# Swapping residues in a minibinder against a fungal short chain dehydrogenase

The target is a putative short chain dehydrogenase from Sordariomycetes, possibly one domain of a larger protein. Its site spans helices, strands and loops, and the binder is a helical chain of 69 residues.

Target sequence: MSSYVITGVSRGIGFEFLNQISADSANTIIGLVRDKAATEKKINEELGSRSNVHIIQADITDYDALKKSVDEVSAIVNGSLDYLIANAGFISGWSAYHGLGSLGNDHQRLEEDLLECFRINVIGNIHLFNLYTPLIMKGRVKKVISLTSGFADNDLTTGYGIDVAGPYTISKAAMNTAVAKFSAEYAEKGVLFLSIAPGAVEVGQDKNCKS

Starting binder: DDFEEELAELVLLALLKAVIKHPSNDPAALRKQVRQVRRFFGEKPAEFKKMSEDERREMLSELRKEVRK

Computed backbone of the complex, before any changes:
């Protein structure tokens, strides 16, 4: 019997993780999403009613909403949490398939994109960790997992010539460092902080990810 | 379609489940587990482009079965 908080469960891997883990009724899954009503509708339509699934509306950029979500989660899990999974993130369509050099042709938009990625992917997740770590420390498992990108790895990037998604992957590299800092701070308390990414399988040979 | 994207998502899901199931919180042990899962999914992305659509479909079907276990 384990309890999970995961961000970004409305689609993609977050939704599939919610589906697989909640299939065991002994687990409790709490999703933090930007749009609760839409996410609950999708869950009901695709998975049906599952009493062990809870959706809380909390935008990761809204500190007060995140702080309030801790109280809501605490009530559901009786004051202790086993897993925190930071999956929510932001990547703009404008920057996703272009190089930093070409994006620099519009320097104001590039700056805005860089700052937005940092606000969401770094600042939001640091607040998430700080707000939820007290619940994690009360749990038996004590695992905090950050989902990141192999495109934030410098060796992978240079080895495969990955020149796209700079603002996003810069923010993920910064968040990887934040995770390492939390790992060092909480090591003696037995809390795992770990970043994971698929690795080399993310790379396409013909760079189909360019628009 | 997005074979590489689906493969990356399956690998990430498999990694997440492996970390969840691992009995310790020792980062070195967890990093070792992550490497083992990545090796199971195997080869460089360029080799995936050489596969036929039928081979890709079979690979994804097998991987989905493994990840759902």

Every structure and binding outcome here comes from computation rather than experiment.

The binder's first helix lies across target I13, F17, I145 and I196. The following loop meets target K143, and the second helix runs from target L192 toward V201. The starting binder is the initial running best.

## V to E at position 19, I to M at 20, N to L at 25, R to V at 38

Binder V19 rests on target I145 and L194, and I20 on target Y4, F17 and Y83. Binder N25 hydrogen-bonds around target K143, and R38 to the target's A197 backbone.

The model says these swaps greatly weaken the interface, so they are discarded. No reliable pose emerges. Burying a charge at 19 or removing N25's amide could each be costly.

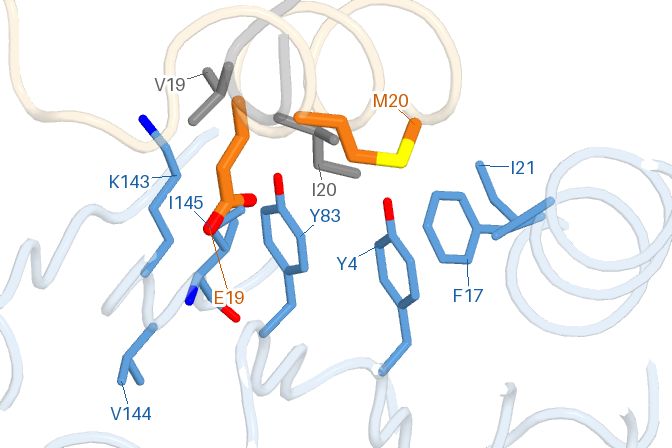
V to E at 19 and I to M at 20, overlaid on the earlier pose near target Y83 and I145, with old side chains gray, new ones orange and target residues blue. Each close-up shows one of several predicted models, with close polar atoms joined by dashes; the text counts only contacts that most of the models share.

## L to I at positions 12 and 30

Binder L12 nestles among target I13, L147 and I196 through P198, while L30 touches target L192 and L194.

With both swaps, predicted binding holds steady, and the running best stays. Position 12 loses target L147 and I196, and position 30 loses L194. Binder L16 picks up target L147, perhaps compensating.

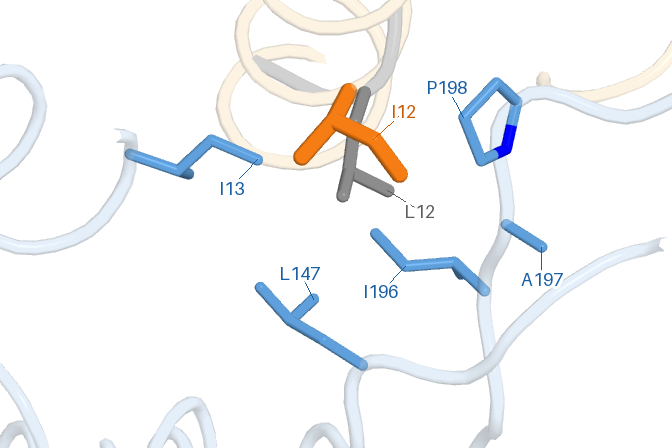
L to I at 12, with target I13, L147 and I196.

## V to F at position 11, L to T at 16

Binder V11 touches target P198 and V201. Binder L16 fills a hydrophobic patch of target F17, I85, I145 and I196.

The thing to know about this pair is that it weakens the predicted interaction, so it is dropped. The pose shifts. Phenylalanine keeps valine's partners, but threonine loses target I85 and I196, probably being too short and polar for the patch.

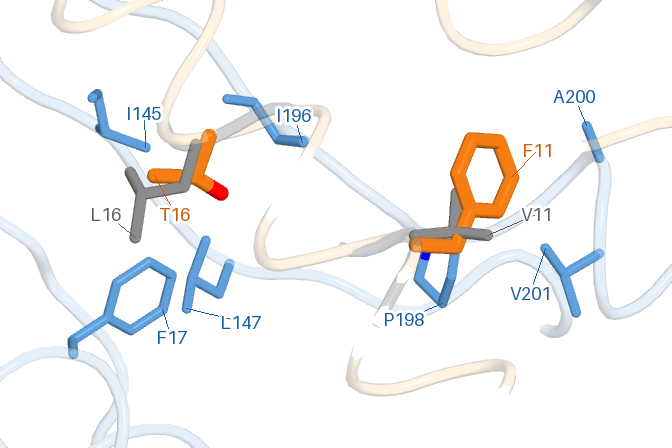
L to T at 16 and V to F at 11, with target F17, I145 and P198.

## E to R at position 4, L to S at 13

Binder E4 grazes target V201 and V203, and L13 leans on target I13 and F17.

Relative to the running best, the modelled interaction is neither stronger nor weaker, and neither swap is kept. Arginine settles against target V203, while serine makes only faint contact, suggesting that leucine at 13 is dispensable.

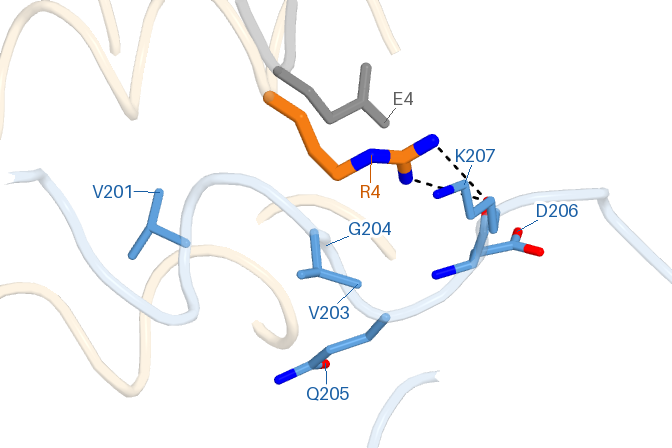
E to R at 4, with target V201 and V203.

## E to F at position 9, L to Q at 13, L to K at 30, R to I at 68

Binder E9 skims target I13, and R68 skims target E16 and Q20. Binder L13 sits on target I13 and F17, and L30 on target L192 and L194.

Computed for this variant: much weaker binding, so it is set aside. It has no dependable pose. Lysine at 30 is one suspect, bringing charge to a leucine surface near target K143.

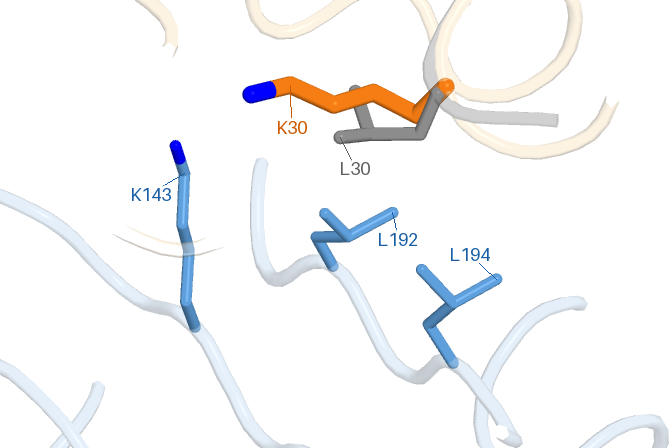
L to K at 30, with target K143, L192 and L194.

## R to M at position 31, K to R at 49

Binder R31 brushes target L194, and K49 brushes target Q205.

When it comes to these swaps, predicted binding stays where it was, as does the running best. Methionine packs against target L194, and arginine just reaches target G204. Both positions seem peripheral.

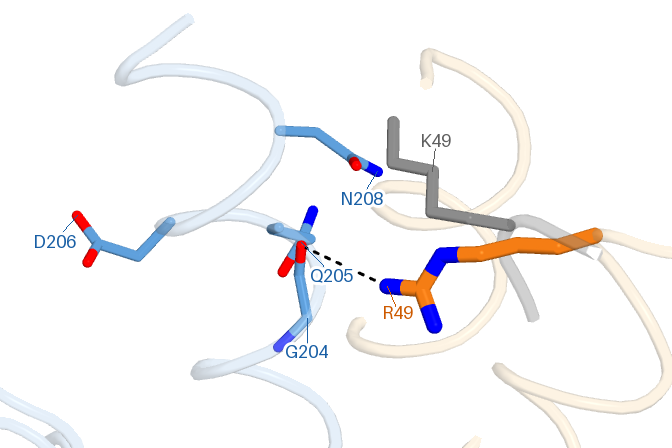
K to R at 49, with target G204 and Q205.

## L to F at positions 12 and 15, L to V at 13, L to D at 16

Binder L12, L13 and L16 cover the hydrophobic surface around target I13, F17 and I196. Binder L15 lightly touches target I196 through P198.

The model says this set severely weakens the interface, and it is rejected. No trustworthy pose is found. Burying aspartate means stripping away its water, and the new rings may crowd the surface.

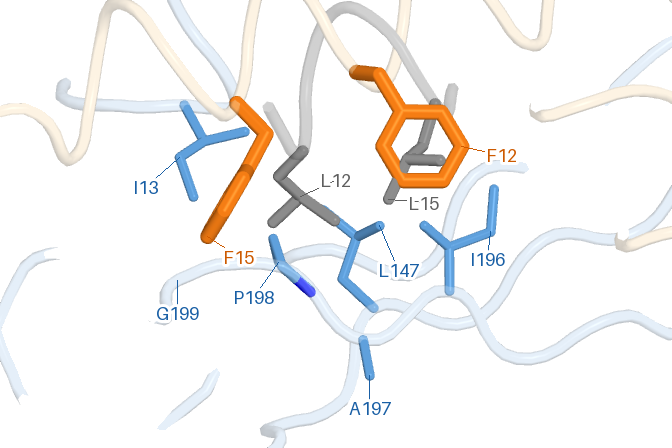
L to F at 12 and 15, with target I13, I196 and P198.

## L to W at position 7, L to E at 16

Binder L7 touches target V201, and L16 sits among target F17, I85, I145 and I196.

With this pair, predicted binding drops sharply, so the running best stands. The pose is uncertain. Tryptophan may contribute, but every polar replacement at 16 has come with a loss, suggesting a need for hydrophobic bulk.

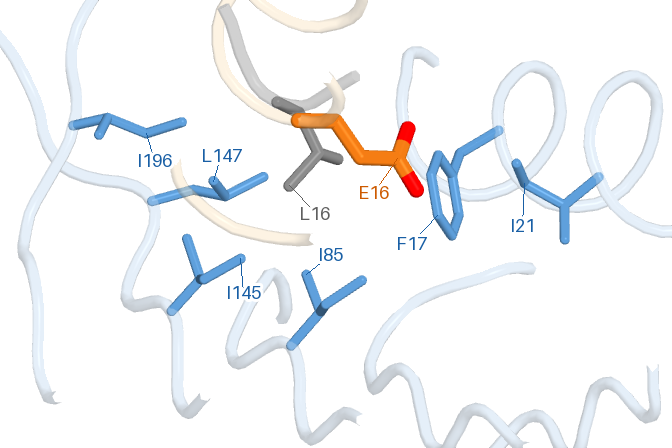
L to E at 16, overlaid on the earlier pose near target F17, I85 and I145.

## E to I at position 9, K to R at 44

Binder E9 only grazes target I13, and K44 has no lasting target contact.

These swaps leave the predicted interaction alone and are not retained. Isoleucine also merely grazes, and arginine finds no partner. Added hydrophobicity probably achieves little without a surface to bury it against.

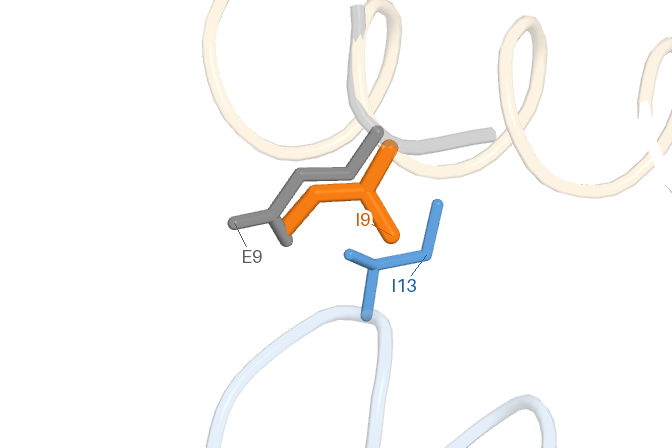
E to I at 9, with target I13.

## A to V at position 8, L to E at 13, I to V at 20, L to I at 30

Binder A8 touches target P198 and E202, and L13 target I13 and F17. Binder I20 meets target Y4, F17 and Y83, and L30 target L192 and L194.

Against the running best, the modelled interaction is about equal, so nothing carries forward. The pose shifts: binder V8 meets target V201, V20 keeps only target Y83, and I30 retains both leucines. A backbone hydrogen bond between binder E13 and target Q20 may offset lost packing.

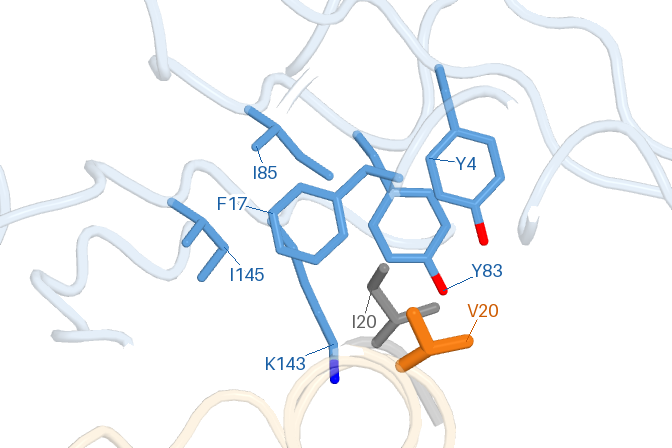
I to V at 20, with target Y4, F17 and Y83.

## R to A at position 35, P to R at 45

Binder R35 makes no consistent target contact, and P45 rests on target A200.

Computed for this pair: tighter binding, making it the running best. Alanine stays clear of the target, while arginine packs on target V201 and binder A8 gains target Q205. These small changes do not clearly explain the gain.

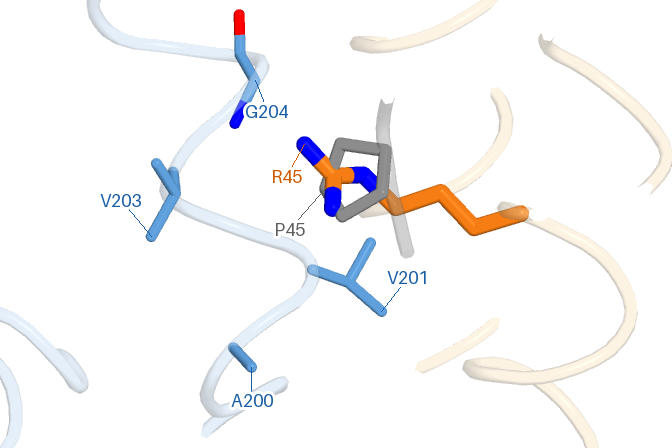
P to R at 45, with the old binder overlaid on the new pose near target A200 and V201.

## A to E at position 8, L to H at 12, N to K at 25, V to L at 67

Binder A8 now touches target Q205, L12 reaches target L147 and I196, and V67 skims target Q20. Binder N25 hydrogen-bonds to target K143 and the backbone of V141, K142 and G190.

Here predicted binding gets much worse, and the variant is discarded. Glutamate meets target P198, and leucine still skims Q20. Histidine bonds to the target's T148 backbone but loses L147 and I196. Lysine forfeits all of asparagine's hydrogen bonds, plausibly a major cost.

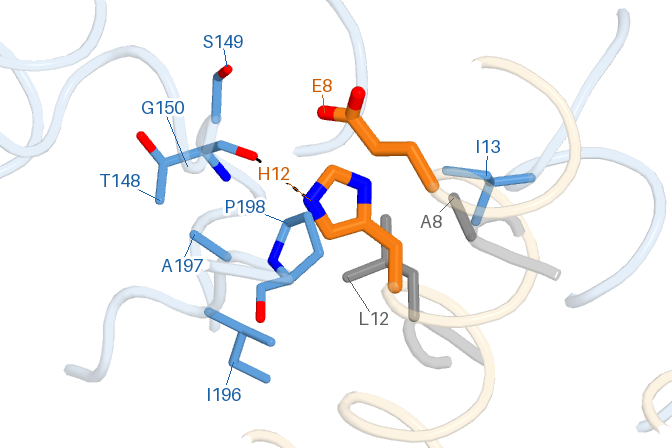
L to H at 12 and A to E at 8, with target T148, I196 and P198.

## I to V at position 20, R to G at 45

Binder I20 contacts target Y4, F17 and Y83, and R45 contacts target V201.

The model says these swaps leave the interface about as strong, and the running best is unchanged. Valine keeps both tyrosines and the backbone hydrogen bond to target Y83. Glycine loses contact, so arginine's packing seems inessential.

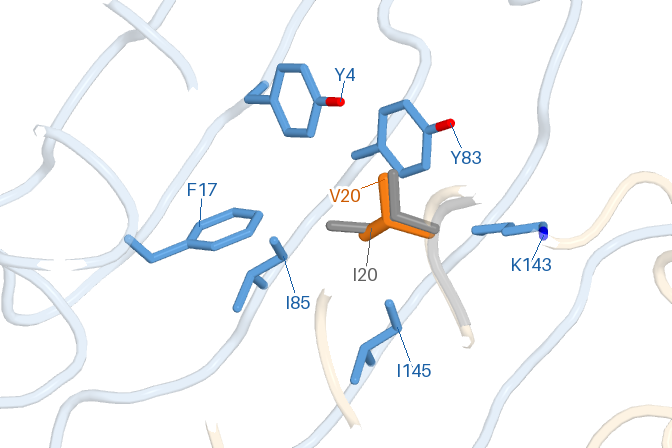
I to V at 20, with target Y4, Y83 and I85.

## V to E at position 11, L to M at 12, I to V at 20, P to E at 27

Binder V11 touches target P198 and V201, and L12 spans target I13, L147 and I196 through P198. Binder I20 sits by target Y4, F17 and Y83, and P27 grazes target S183 and L192.

With these swaps, predicted binding rises, and the variant becomes the running best. Binder E11 hydrogen-bonds to the target's G199 backbone, M12 and V20 keep their predecessors' partners, and E27 remains marginal. The new bond and methionine's flexibility may help, though neither is tested alone.

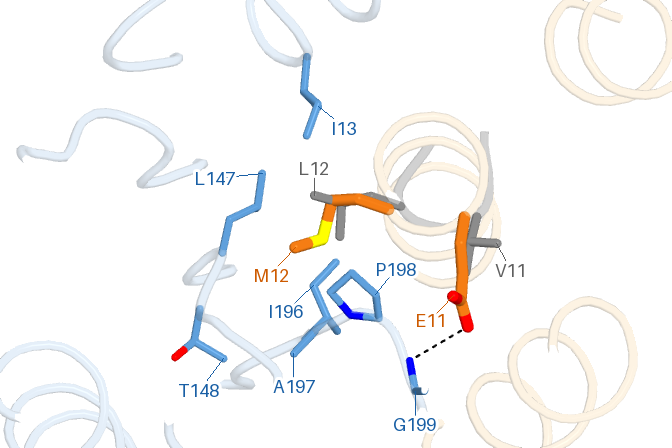
L to M at 12 and V to E at 11, with target L147, P198 and G199.

## D to N at position 1, L to M at 30, R to E at 38, R to P at 39

Binder D1 brushes target S211, L30 rests on target L192, and R38 now lies against target G199. Binder R39 has no stable target partner.

This set weakens the predicted interaction and is dropped. Methionine keeps target L192, glutamate scarcely reaches G199, and positions 1 and 39 make no lasting contact. Lost arginine packing or a proline distorting the helix could be responsible.

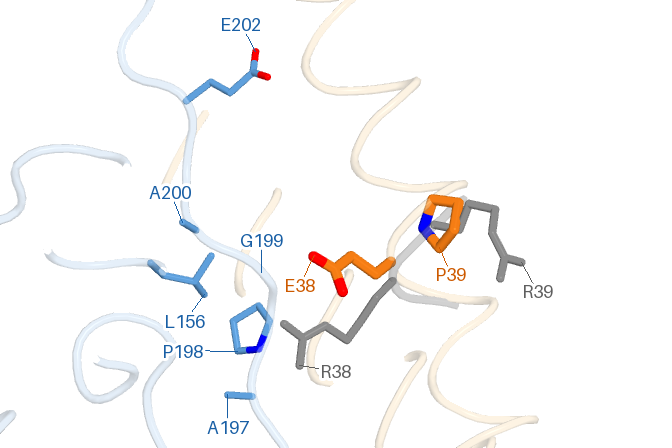
R to E at 38 and R to P at 39, with target P198 and G199.

## What this target wants

The overall best is predicted to bind more tightly than the start. It carries V to E at position 11, L to M at 12, I to V at 20, P to E at 27, R to A at 35 and P to R at 45.

Final binder: DDFEEELAELEMLALLKAVVKHPSNDEAALRKQVAQVRRFFGEKRAEFKKMSEDERREMLSELRKEVRK

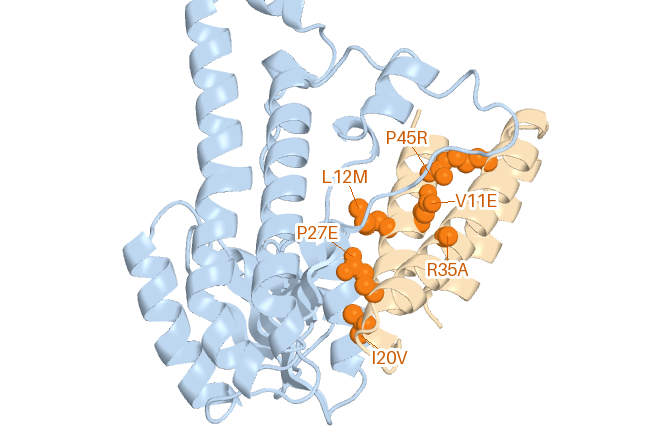
The final complex, with the target pale blue, the binder pale orange and changed side chains as orange spheres.

The predictions favor a hydrophobic face on the binder's first helix: methionine, leucine or isoleucine at 12, leucine at 16, valine at 19, and valine or isoleucine at 20. Leucine or isoleucine suits position 30, against target L192.

Around that core, they favor asparagine at 25 and glutamate at 11, both hydrogen-bonding to target backbone, and arginine at 38. Binder positions 13 and 45 appear more forgiving.

Because swaps came in groups, the cautions are inferences: avoid polar residues at 16, charge at 19 or 30, rings at 12, and replacing binder N25 or R38.